The binder covers a largely helical surface on the C-terminal domain of a glutathione S-transferase from wheat (Triticum aestivum), where nonpolar patches lie among polar and charged side chains. It is a minibinder of 90 residues. All structures and binding effects described here are computed, and none is measured.

Target sequence: DIKTKGLDLQIANIVCSSIQPLQGYGVIGLHEGRLSPDESLEVVQRYIDKGFRAIEKLLDGCDSKYCVGDEVHLGDVCLAPQIHAAINRFQIDMTKYPILSRLHDAYMKIPAFQAALPQNQPDAPS

Starting binder: MSDYVERIIDNLVKKLKEVNPDKSDDELRELITKIFSRPAKYPDESSKLIKELIYDLRSELFWIIVLFKPIKGDDEAMKEGLMQMLQMFQ

The two are predicted to dock like this:
């Protein structure tokens, strides 16, 4: 329905417009010498935290299997790689985000999501 | 732009074309290329930090595009959503 579709798009927007681009600014700042590695990590962590907290609020009270229901939608497709990067690249403590932590666990049970992991893609370097 | 980045773009465009065959190759390539322009503009692409940024971006884009087909292969609204979402990466 329209309300569910609106929420789905809001989640996708937060990931693609608010979290992912701002991660790059932290890394660029490090490369330009303005930030140390620890400062760059902290910047990226703060942007991820802000976005994840916004998503947690949007999903407050949600007990569905996935972000907007019991079927995977665009929001889930965007969330899965962002959560994976948060955990594996940016040292985010997911216990702070109980809904997203639950979603991550659900995503990792889906064979298609496992097959999409970065290390399983054809140009994976190591 | 290095050969490494060009190969990533080529592979992403190929995957994106499989999901959205009605869009022209030029449109799809322009979209993906713009996403990678920011890292390629700044420093020596052989830098470890820039390579990690490129790999991150490559990984997230592959995940999004690869997952789209098994979930919503023929939904036109979802195809447009995917294109709009990729525009937001720019």
């Amino acid at each position: 329905d329209i309300k569910t579709k609106g929420l789905d798009l809001q989640i996708a927007n937060i990931v693609c417009s608010s979290i992912q681009p701002l991660q790059g600014y932290g890394v660029i700042g490090l490369h330009e010498g303005r930030l140390s590695p620890d400062e760059s990590l902290e910047v990226v962590q703060r942007y991820i935290d802000k976005g994840f907290r916004a998503i947690e609020k949007l999903l407050d009270g949600c007990d569905s299997k996935y972000c907007v229901g019991d079927e995977v939608h665009l929001g889930d497709v965007c969330l899965a790689p962002q959560i994976h990067a948060a955990i594996n690249r940016f040292q985010i403590d997911m216990t702070k985000y109980p809904i997203l932590s639950r979603l991550h666990d659900a995503y990792m049970k889906i064979p298609a999501f496992q097959a999409a992991l970065p290390q399983n893609q054809p140009d994976a370097p190591s | 732009m290095s050969d490494y980045v060009e190969r990533i773009i080529d592979n992403l465009v190929k995957k994106l074309k499989e999901v959205n065959p009605d869009k022209s190759d030029d449109e799809l390539r322009e979209l993906i290329t713009k996403i990678f322009s920011r890292p390629a503009k700044y420093p020596d692409e052989s830098s470890k930090l820039i390579k990690e940024l490129i790999y991150d971006l490559r990984s997230e884009l592959f995940w999004i595009i690869v997952l789209f087909k098994p979930i919503k292969g023929d939904d036109e609204a979802m195809k447009e959503g995917l294109m709009q979402m990729l525009q937001m990466f720019q």

Each trial changes the parent, meaning the best binder so far, and is judged against it.

## Trial 1: positions 63 and 66

In binder helix 3, Trp63 lies against the target's Ala80, Pro81, His84, Met108 and Ala116 through Pro118, while Val66 touches target Ala116. Is binding predicted to improve with Trp63 to Pro and Val66 to His?

Prediction: No, it worsens. The variant finds no reliable placement on the target. Proline may disrupt the helix, but its effect cannot be separated from the histidine's.

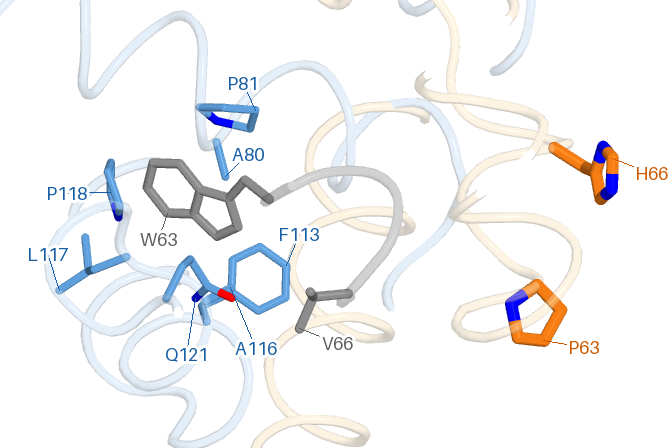
Trp63 to Pro and Val66 to His, overlaid on the parent's pose near target Pro81, Ala116 and Pro118, with old side chains gray, new ones orange and target residues blue. Each close-up shows one of several predicted models, with close polar atoms joined by dashes; a bond that most other predictions lack is treated as absent in the text.

## Trial 2: position 60

Glu60, in binder helix 3, rests against target Pro81. Should Glu60 to Gln give a better, worse or equivalent binder?

Prediction: A worse binder. Its position on the target becomes uncertain. Glutamine keeps the size and removes the charge, though the contact with proline does not explain why that would matter.

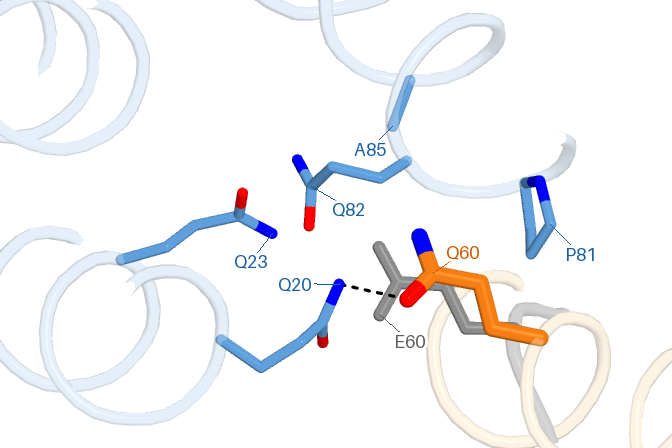
Glu60 to Gln beside target Gln20, Pro81 and Gln82.

## Trial 3: position 64

One helical turn along, the binder's Ile64 meets target Val77. Is Ile64 to Leu expected to lose affinity?

Prediction: Yes, affinity is lost. No convincing complex forms. Both side chains are nonpolar and equal in size, so the position of the branch probably matters.

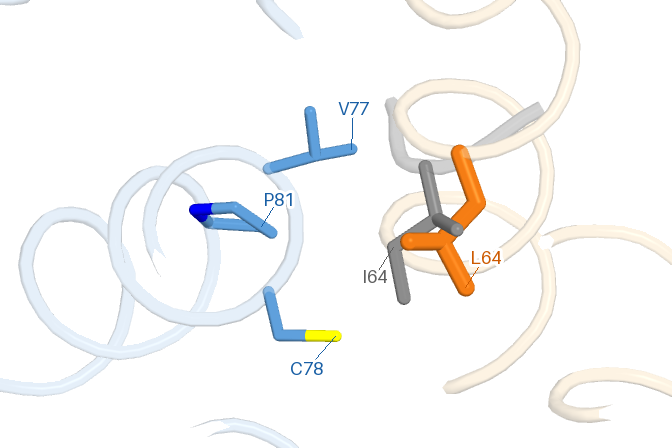
Ile64 to Leu beside target Val77, Cys78 and Pro81.

## Trial 4: position 38

Arg38, in binder helix 2, lies along target Tyr25 and Ile28. Does modelled binding improve with Arg38 to Lys?

Prediction: No, it is worse. The binder cannot be placed with confidence. Lysine preserves the charge, which suggests that arginine's reach or flat tip is useful here.

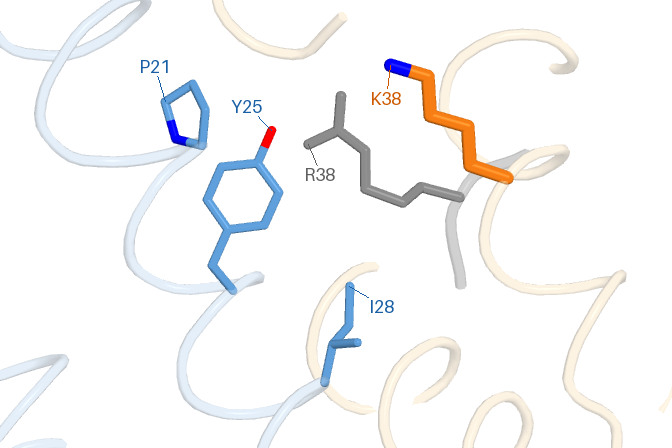
Arg38 to Lys, overlaid on the parent's pose near target Pro21, Tyr25 and Ile28.

## Trial 5: positions 70 and 85

Pro70, ending binder helix 3, only grazes target Ala112. Met85, in helix 4, touches target Cys16 and Cys78. How does Pro70 to Glu with Met85 to Phe fare: better, worse or equivalent?

Prediction: Better, and both changes enter the parent. Glu70 settles against target Ala112, while Phe85 keeps the cysteines and adds target Ala12. The ring may fill this nonpolar patch more fully, and replacing proline may ease the helix end, so either change could be responsible.

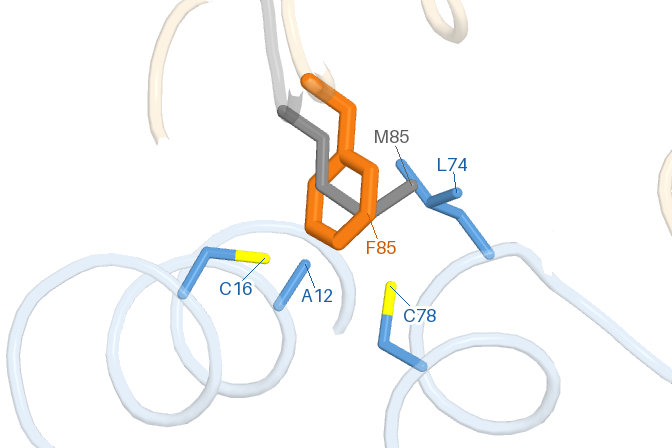
Met85 to Phe among target Ala12, Cys16, Leu74 and Cys78.

## Trial 6: position 72

Lys72, in the binder loop after helix 3, forms a salt bridge with target Glu71. Does Lys72 to His cost predicted affinity?

Prediction: Yes, affinity falls. His72 has no lasting contact, binder Arg58 loses its hydrogen bond to the backbone of target Pro118, and binder Val66 leaves target Ala116. Histidine is probably too short and too seldom charged to sustain the bridge.

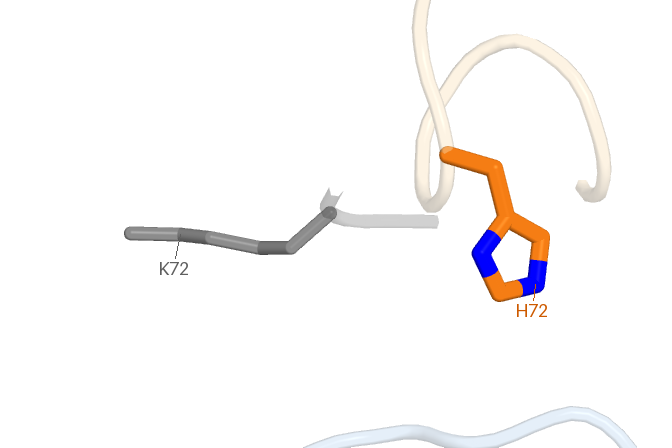
Lys72 to His, with the parent overlaid on the new pose and no target residue near enough to draw.

## Trial 7: position 63

The binder's Trp63 now contacts target Pro81, His84, Ala116, Leu117 and Pro118. Is the target predicted to be bound better with Trp63 to Met?

Prediction: Yes, better, and Met63 is carried forward. It trades target His84 for Phe113 and keeps the rest. Binder Phe62, Val66 and Glu70 gain target Ala116, Ala112 and Val72 respectively, although some contacts disappear, including a hydrogen bond from binder Ser47 to target His31. A slimmer, flexible side chain may let this stretch of helix sit more snugly.

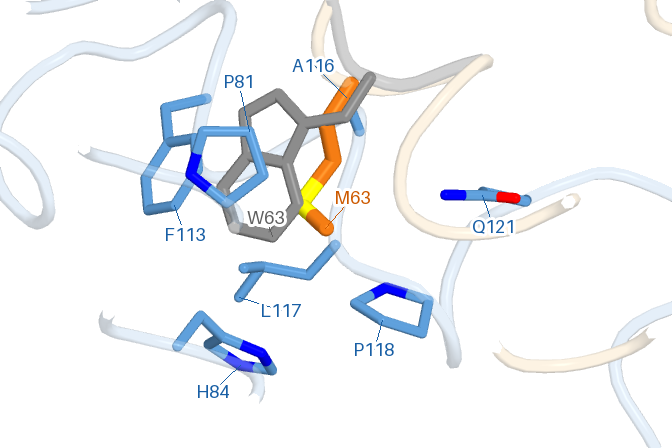
Trp63 to Met among target Pro81, His84, Phe113 and Leu117.

## Trial 8: position 89

Phe89, in binder helix 4, leans on target Gln20. Should Phe89 to Asn make the binder better, worse or equivalent?

Prediction: Far worse. Asn89 merely brushes target Cys16. The ring probably offers a broad surface that a small amide cannot replace, even against a polar partner.

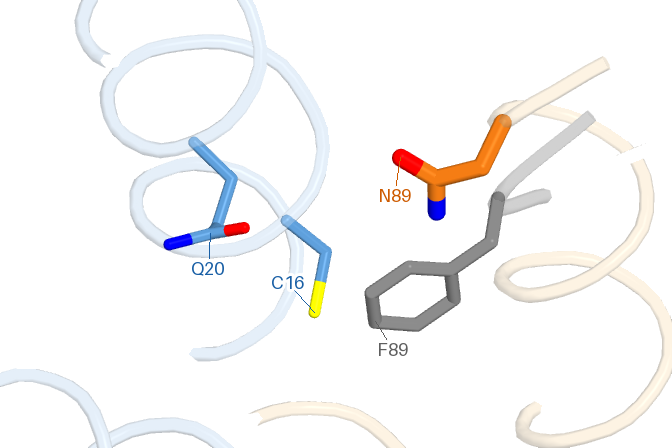
Phe89 to Asn beside target Cys16 and Gln20.

## Trial 9: positions 58 and 67

In binder helix 3, Arg58 hydrogen-bonds to the backbone of target Pro118 and touches Gln121. Binder Leu67 meets target Val77, Pro81 and Phe113. Is affinity expected to drop with Arg58 to Tyr and Leu67 to Gln?

Prediction: Yes, sharply. No dependable arrangement emerges. Tyrosine cannot reproduce arginine's hydrogen bonding, and glutamine brings a polar group to a nonpolar patch; either could do the damage.

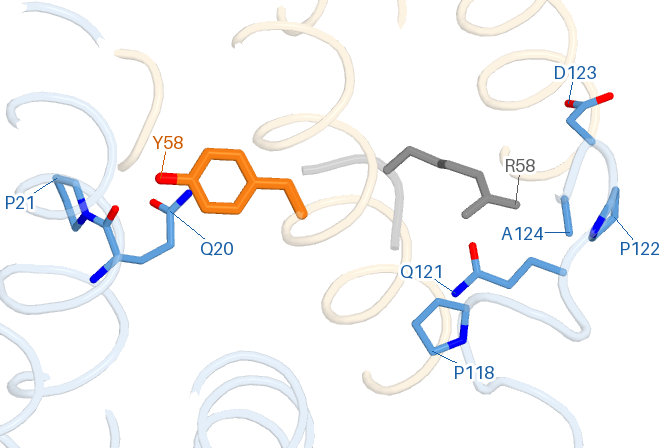
Arg58 to Tyr, overlaid on the parent's pose near target Pro118, Gln121 and Asp123.

## Trial 10: positions 56 and 63

Asp56, in binder helix 3, makes a salt bridge with target Arg89. Binder Met63 sits among target Pro81, Phe113 and Ala116 through Pro118. Does computed binding improve with Asp56 to Gln and Met63 to Leu?

Prediction: No, it is far worse. The complex is no longer well defined. The cause may be the missing negative charge, a poor fit of branched leucine, or both.

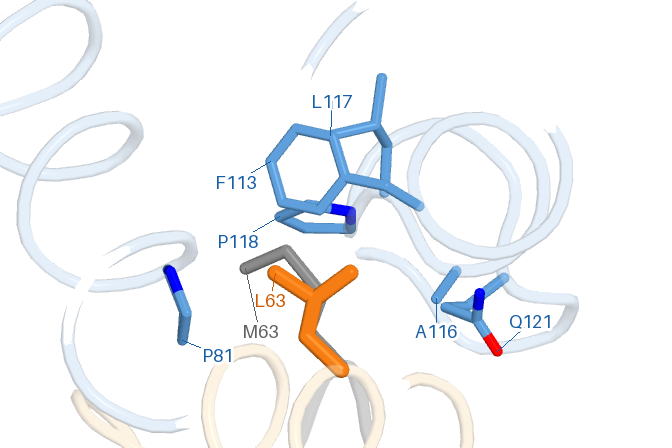
Met63 to Leu among target Pro81, Phe113, Ala116 and Pro118.

## Trial 11: position 60

In this parent, Glu60 only skims the target's Gln20, Pro81 and Gln82. What should Glu60 to Val give: a better, worse or equivalent binder?

Prediction: A far worse binder. It has no trustworthy placement, which such light contacts hardly explain. Valine's low preference for helices and its inability to hydrogen-bond through its side chain may contribute.

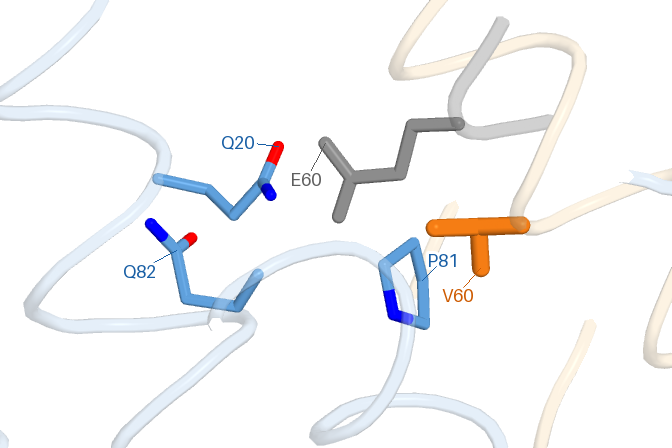
Glu60 to Val beside target Gln20, Pro81 and Gln82.

## Trial 12: positions 56 and 59

Binder Asp56 pairs with target Arg89. A turn away, Ser59 touches target Pro118 and shares a backbone hydrogen bond with target Gln121. Is modelled affinity lost with Asp56 to Ala and Ser59 to Asp?

Prediction: Yes, a great deal. The binder finds no clear seat. Moving the negative charge along the helix removes the original salt bridge and may crowd target Pro118, but the two effects are not separated.

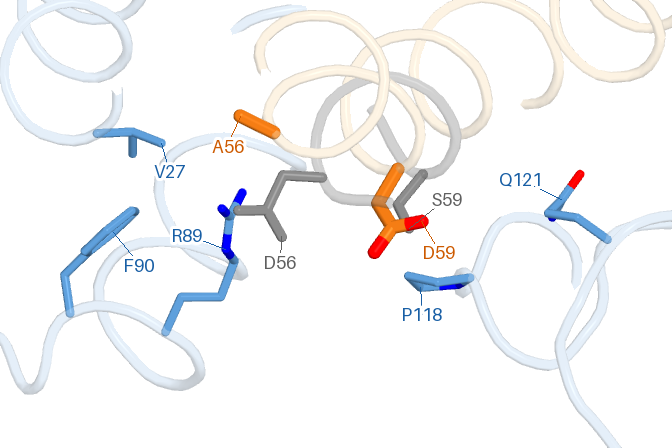
Asp56 to Ala and Ser59 to Asp near target Arg89, Pro118 and Gln121.

## Trial 13: position 67

The binder's Leu67 lies against target Val77, Pro81 and Phe113. Is better binding predicted with Leu67 to Met?

Prediction: Yes, better, and Met67 joins the parent. It gives up target Pro81, keeps Val77 and Phe113, and reaches Val72, Asp76, Ala80, Tyr107 and Ile110. The longer, unbranched chain seems to thread deeper into a mostly nonpolar pocket.

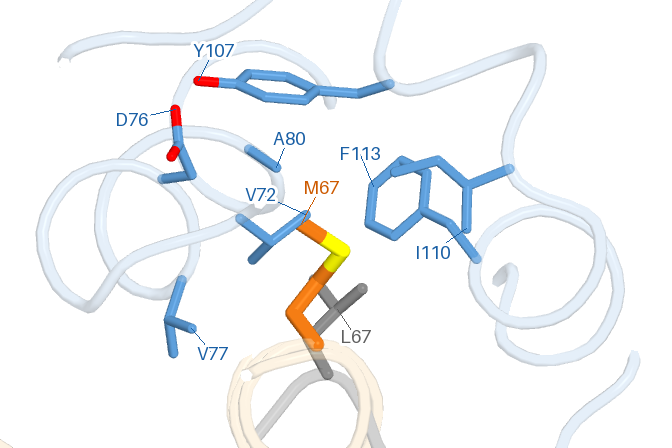
Leu67 to Met among target Val72, Val77, Tyr107, Ile110 and Phe113.

## Trial 14: positions 85 and 88

In binder helix 4, Phe85 covers target Ala12, Val15, Cys16 and Cys78, while Met88 touches target Cys16 and Ser17. Is Phe85 to Pro with Met88 to Lys expected to be better, worse or equivalent?

Prediction: Much worse. No credible complex results. Proline removes the ring and probably distorts the helix, while lysine adds charge beside a nonpolar patch. Neither can be blamed alone.

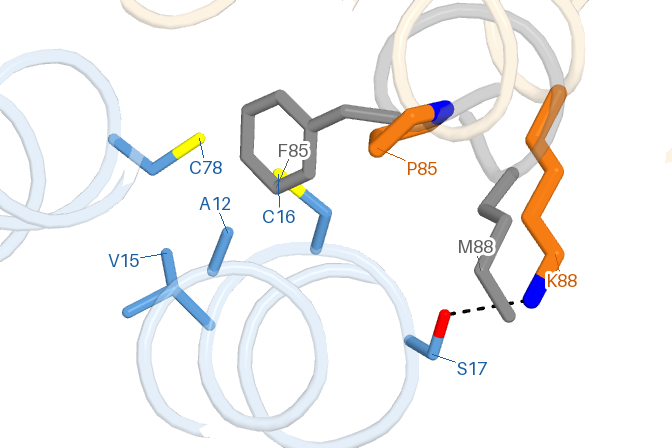
Phe85 to Pro and Met88 to Lys near target Val15, Cys16, Ser17 and Cys78.

## Trial 15: position 59

Binder Ser59 still touches target Pro118 and has its backbone hydrogen bond with target Gln121. Does Ser59 to Pro lower predicted affinity?

Prediction: Yes, greatly. The binder shifts, bringing Pro59 against target Arg89. Binder Arg58 gains a hydrogen bond to the backbone of target Gln20, but binder Asn11 leaves target Pro122, and binder Tyr42 leaves target His31 and Glu32. Proline lacks a backbone amide hydrogen and may bend helix 3, which would account for such distant effects.

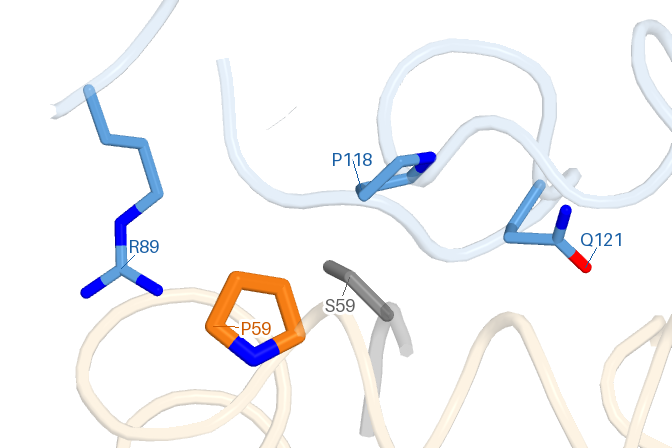
Ser59 to Pro near target Arg89, Pro118 and Gln121.

## Trial 16: position 53

Leu53, early in binder helix 3, contacts target Val27 and Ile28. Does the modelled binder hold the target better with Leu53 to Glu?

Prediction: No, about the same, so the parent stays. Glu53 has no stable partner, and other contacts lapse, including binder Leu49 with target Leu30 and binder Tyr42 with target Glu32. This edge of the interface may contribute little.

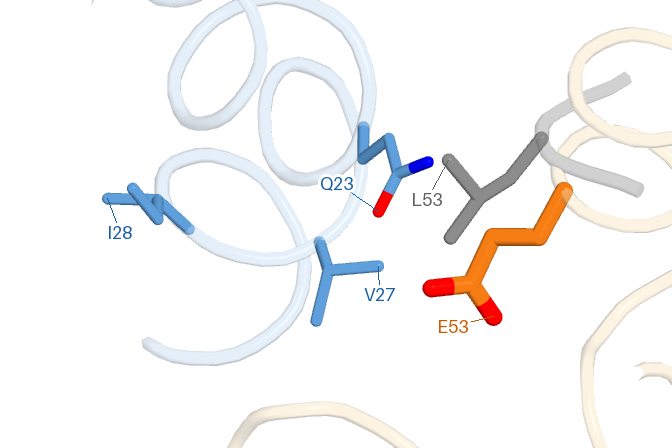
Leu53 to Glu beside target Gln23, Val27 and Ile28.

## Trial 17: position 78

Met78, in binder helix 4, rests on target His73. Should Met78 to Phe yield a better, worse or equivalent binder?

Prediction: A worse binder. Phe78 makes no persistent contact, binder Met67 loses target Val72, and binder Tyr42 loses target His31 and Glu32. A rigid ring probably cannot fit where methionine bends into place.

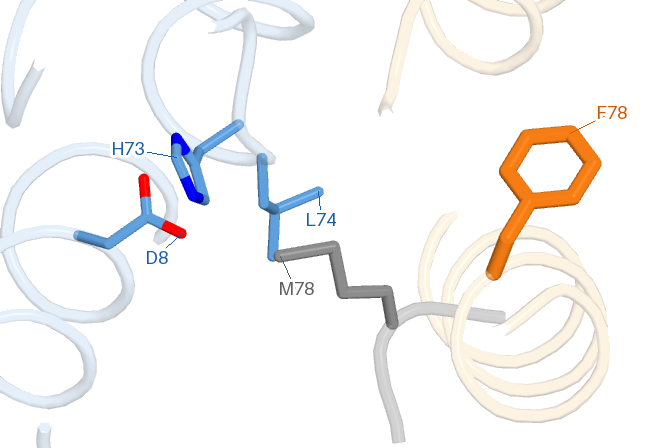
Met78 to Phe near target Asp8, His73 and Leu74.

## Trial 18: positions 7 and 88

Arg7, in binder helix 1, just reaches target Asp123, and binder Met88 lies on target Cys16 and Ser17. Does computed affinity fall with Arg7 to Phe and Met88 to Trp?

Prediction: Yes, steeply. The binding geometry becomes uncertain. Tryptophan may be too bulky here, or the positive charge near target Asp123 may be missed; this trial cannot tell which.

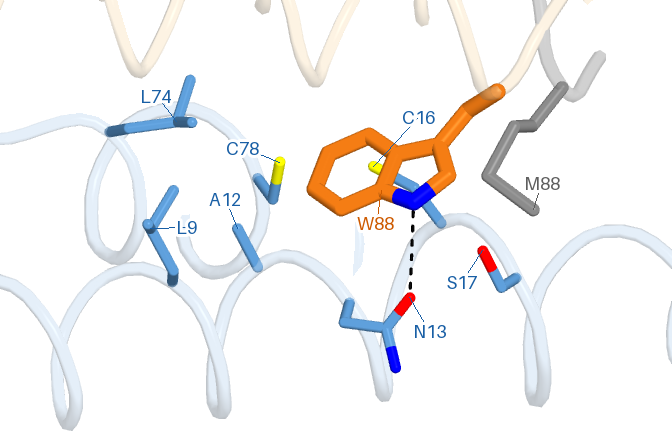
Met88 to Trp near target Asn13, Cys16 and Ser17.

## Trial 19: positions 60 and 73

Binder Glu60 now hydrogen-bonds to target Gln20, while Gly73, in the binder loop before helix 4, has no regular target contact. Is binding predicted to improve with Glu60 to Gln and Gly73 to Asp?

Prediction: Yes, it improves, and both changes are kept. Gln60 lightly touches target Pro81 and Gln82, and Asp73 finds no steady partner, so the contacts do not explain the gain. Since Glu60 to Gln alone is unfavorable in trial 2, either Asp73 or the altered parent may make the difference.

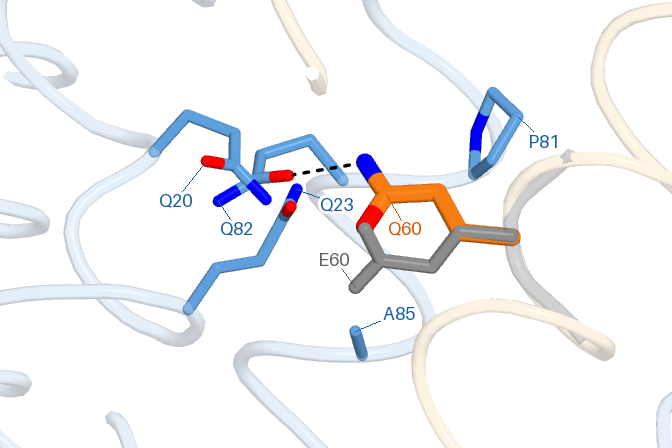
Glu60 to Gln near target Gln20, Gln23, Pro81 and Gln82.

## The resulting binder

The design from trial 19 is the best overall and is predicted to bind far better than the start, in a confidently modelled complex. It carries Glu60 to Gln, Trp63 to Met, Leu67 to Met, Pro70 to Glu, Gly73 to Asp and Met85 to Phe.

Final sequence: MSDYVERIIDNLVKKLKEVNPDKSDDELRELITKIFSRPAKYPDESSKLIKELIYDLRSQLFMIIVMFKEIKDDDEAMKEGLMQFLQMFQ

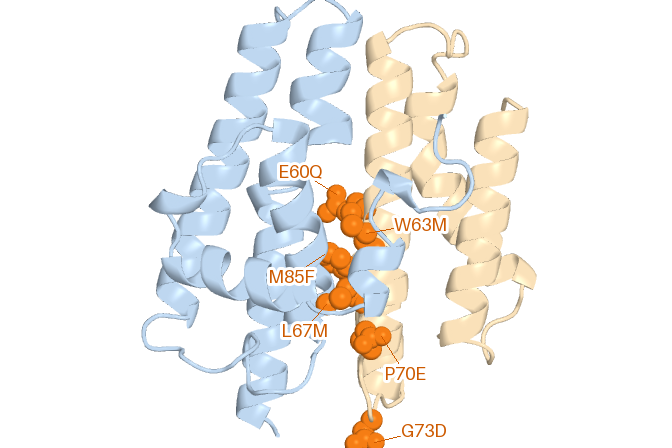
The whole final complex, with the target pale blue, the binder pale orange and side chains that differ from the start as orange spheres.

## What this target wants

The predictions favor flexible, nonpolar side chains on binder helix 3. Methionines at 63 and 67, each beneficial as a single change, fill the surface around target Val77, Pro81 and Phe113, and isoleucine is preferred to leucine at binder position 64. On helix 4, they favor Met78 against target His73 and Phe89 against target Gln20. Binder Phe85 and Met88 cover target Cys16, though their support comes only from paired changes.

Around this core, the favored designs keep binder Lys72 opposite target Glu71. They also keep binder Asp56 opposite target Arg89 and binder Arg58 on the backbone near target Pro118, both tested only in pairs. Binder position 60 appears to need a polar side chain, with the choice of glutamate or glutamine depending on context.

The predictions argue against proline within the contacting helices, valine at 60, a ring at 78, a small polar residue at 89, and changes that break the salt bridges. Even conservative changes, such as Arg38 to Lys, can cost predicted affinity.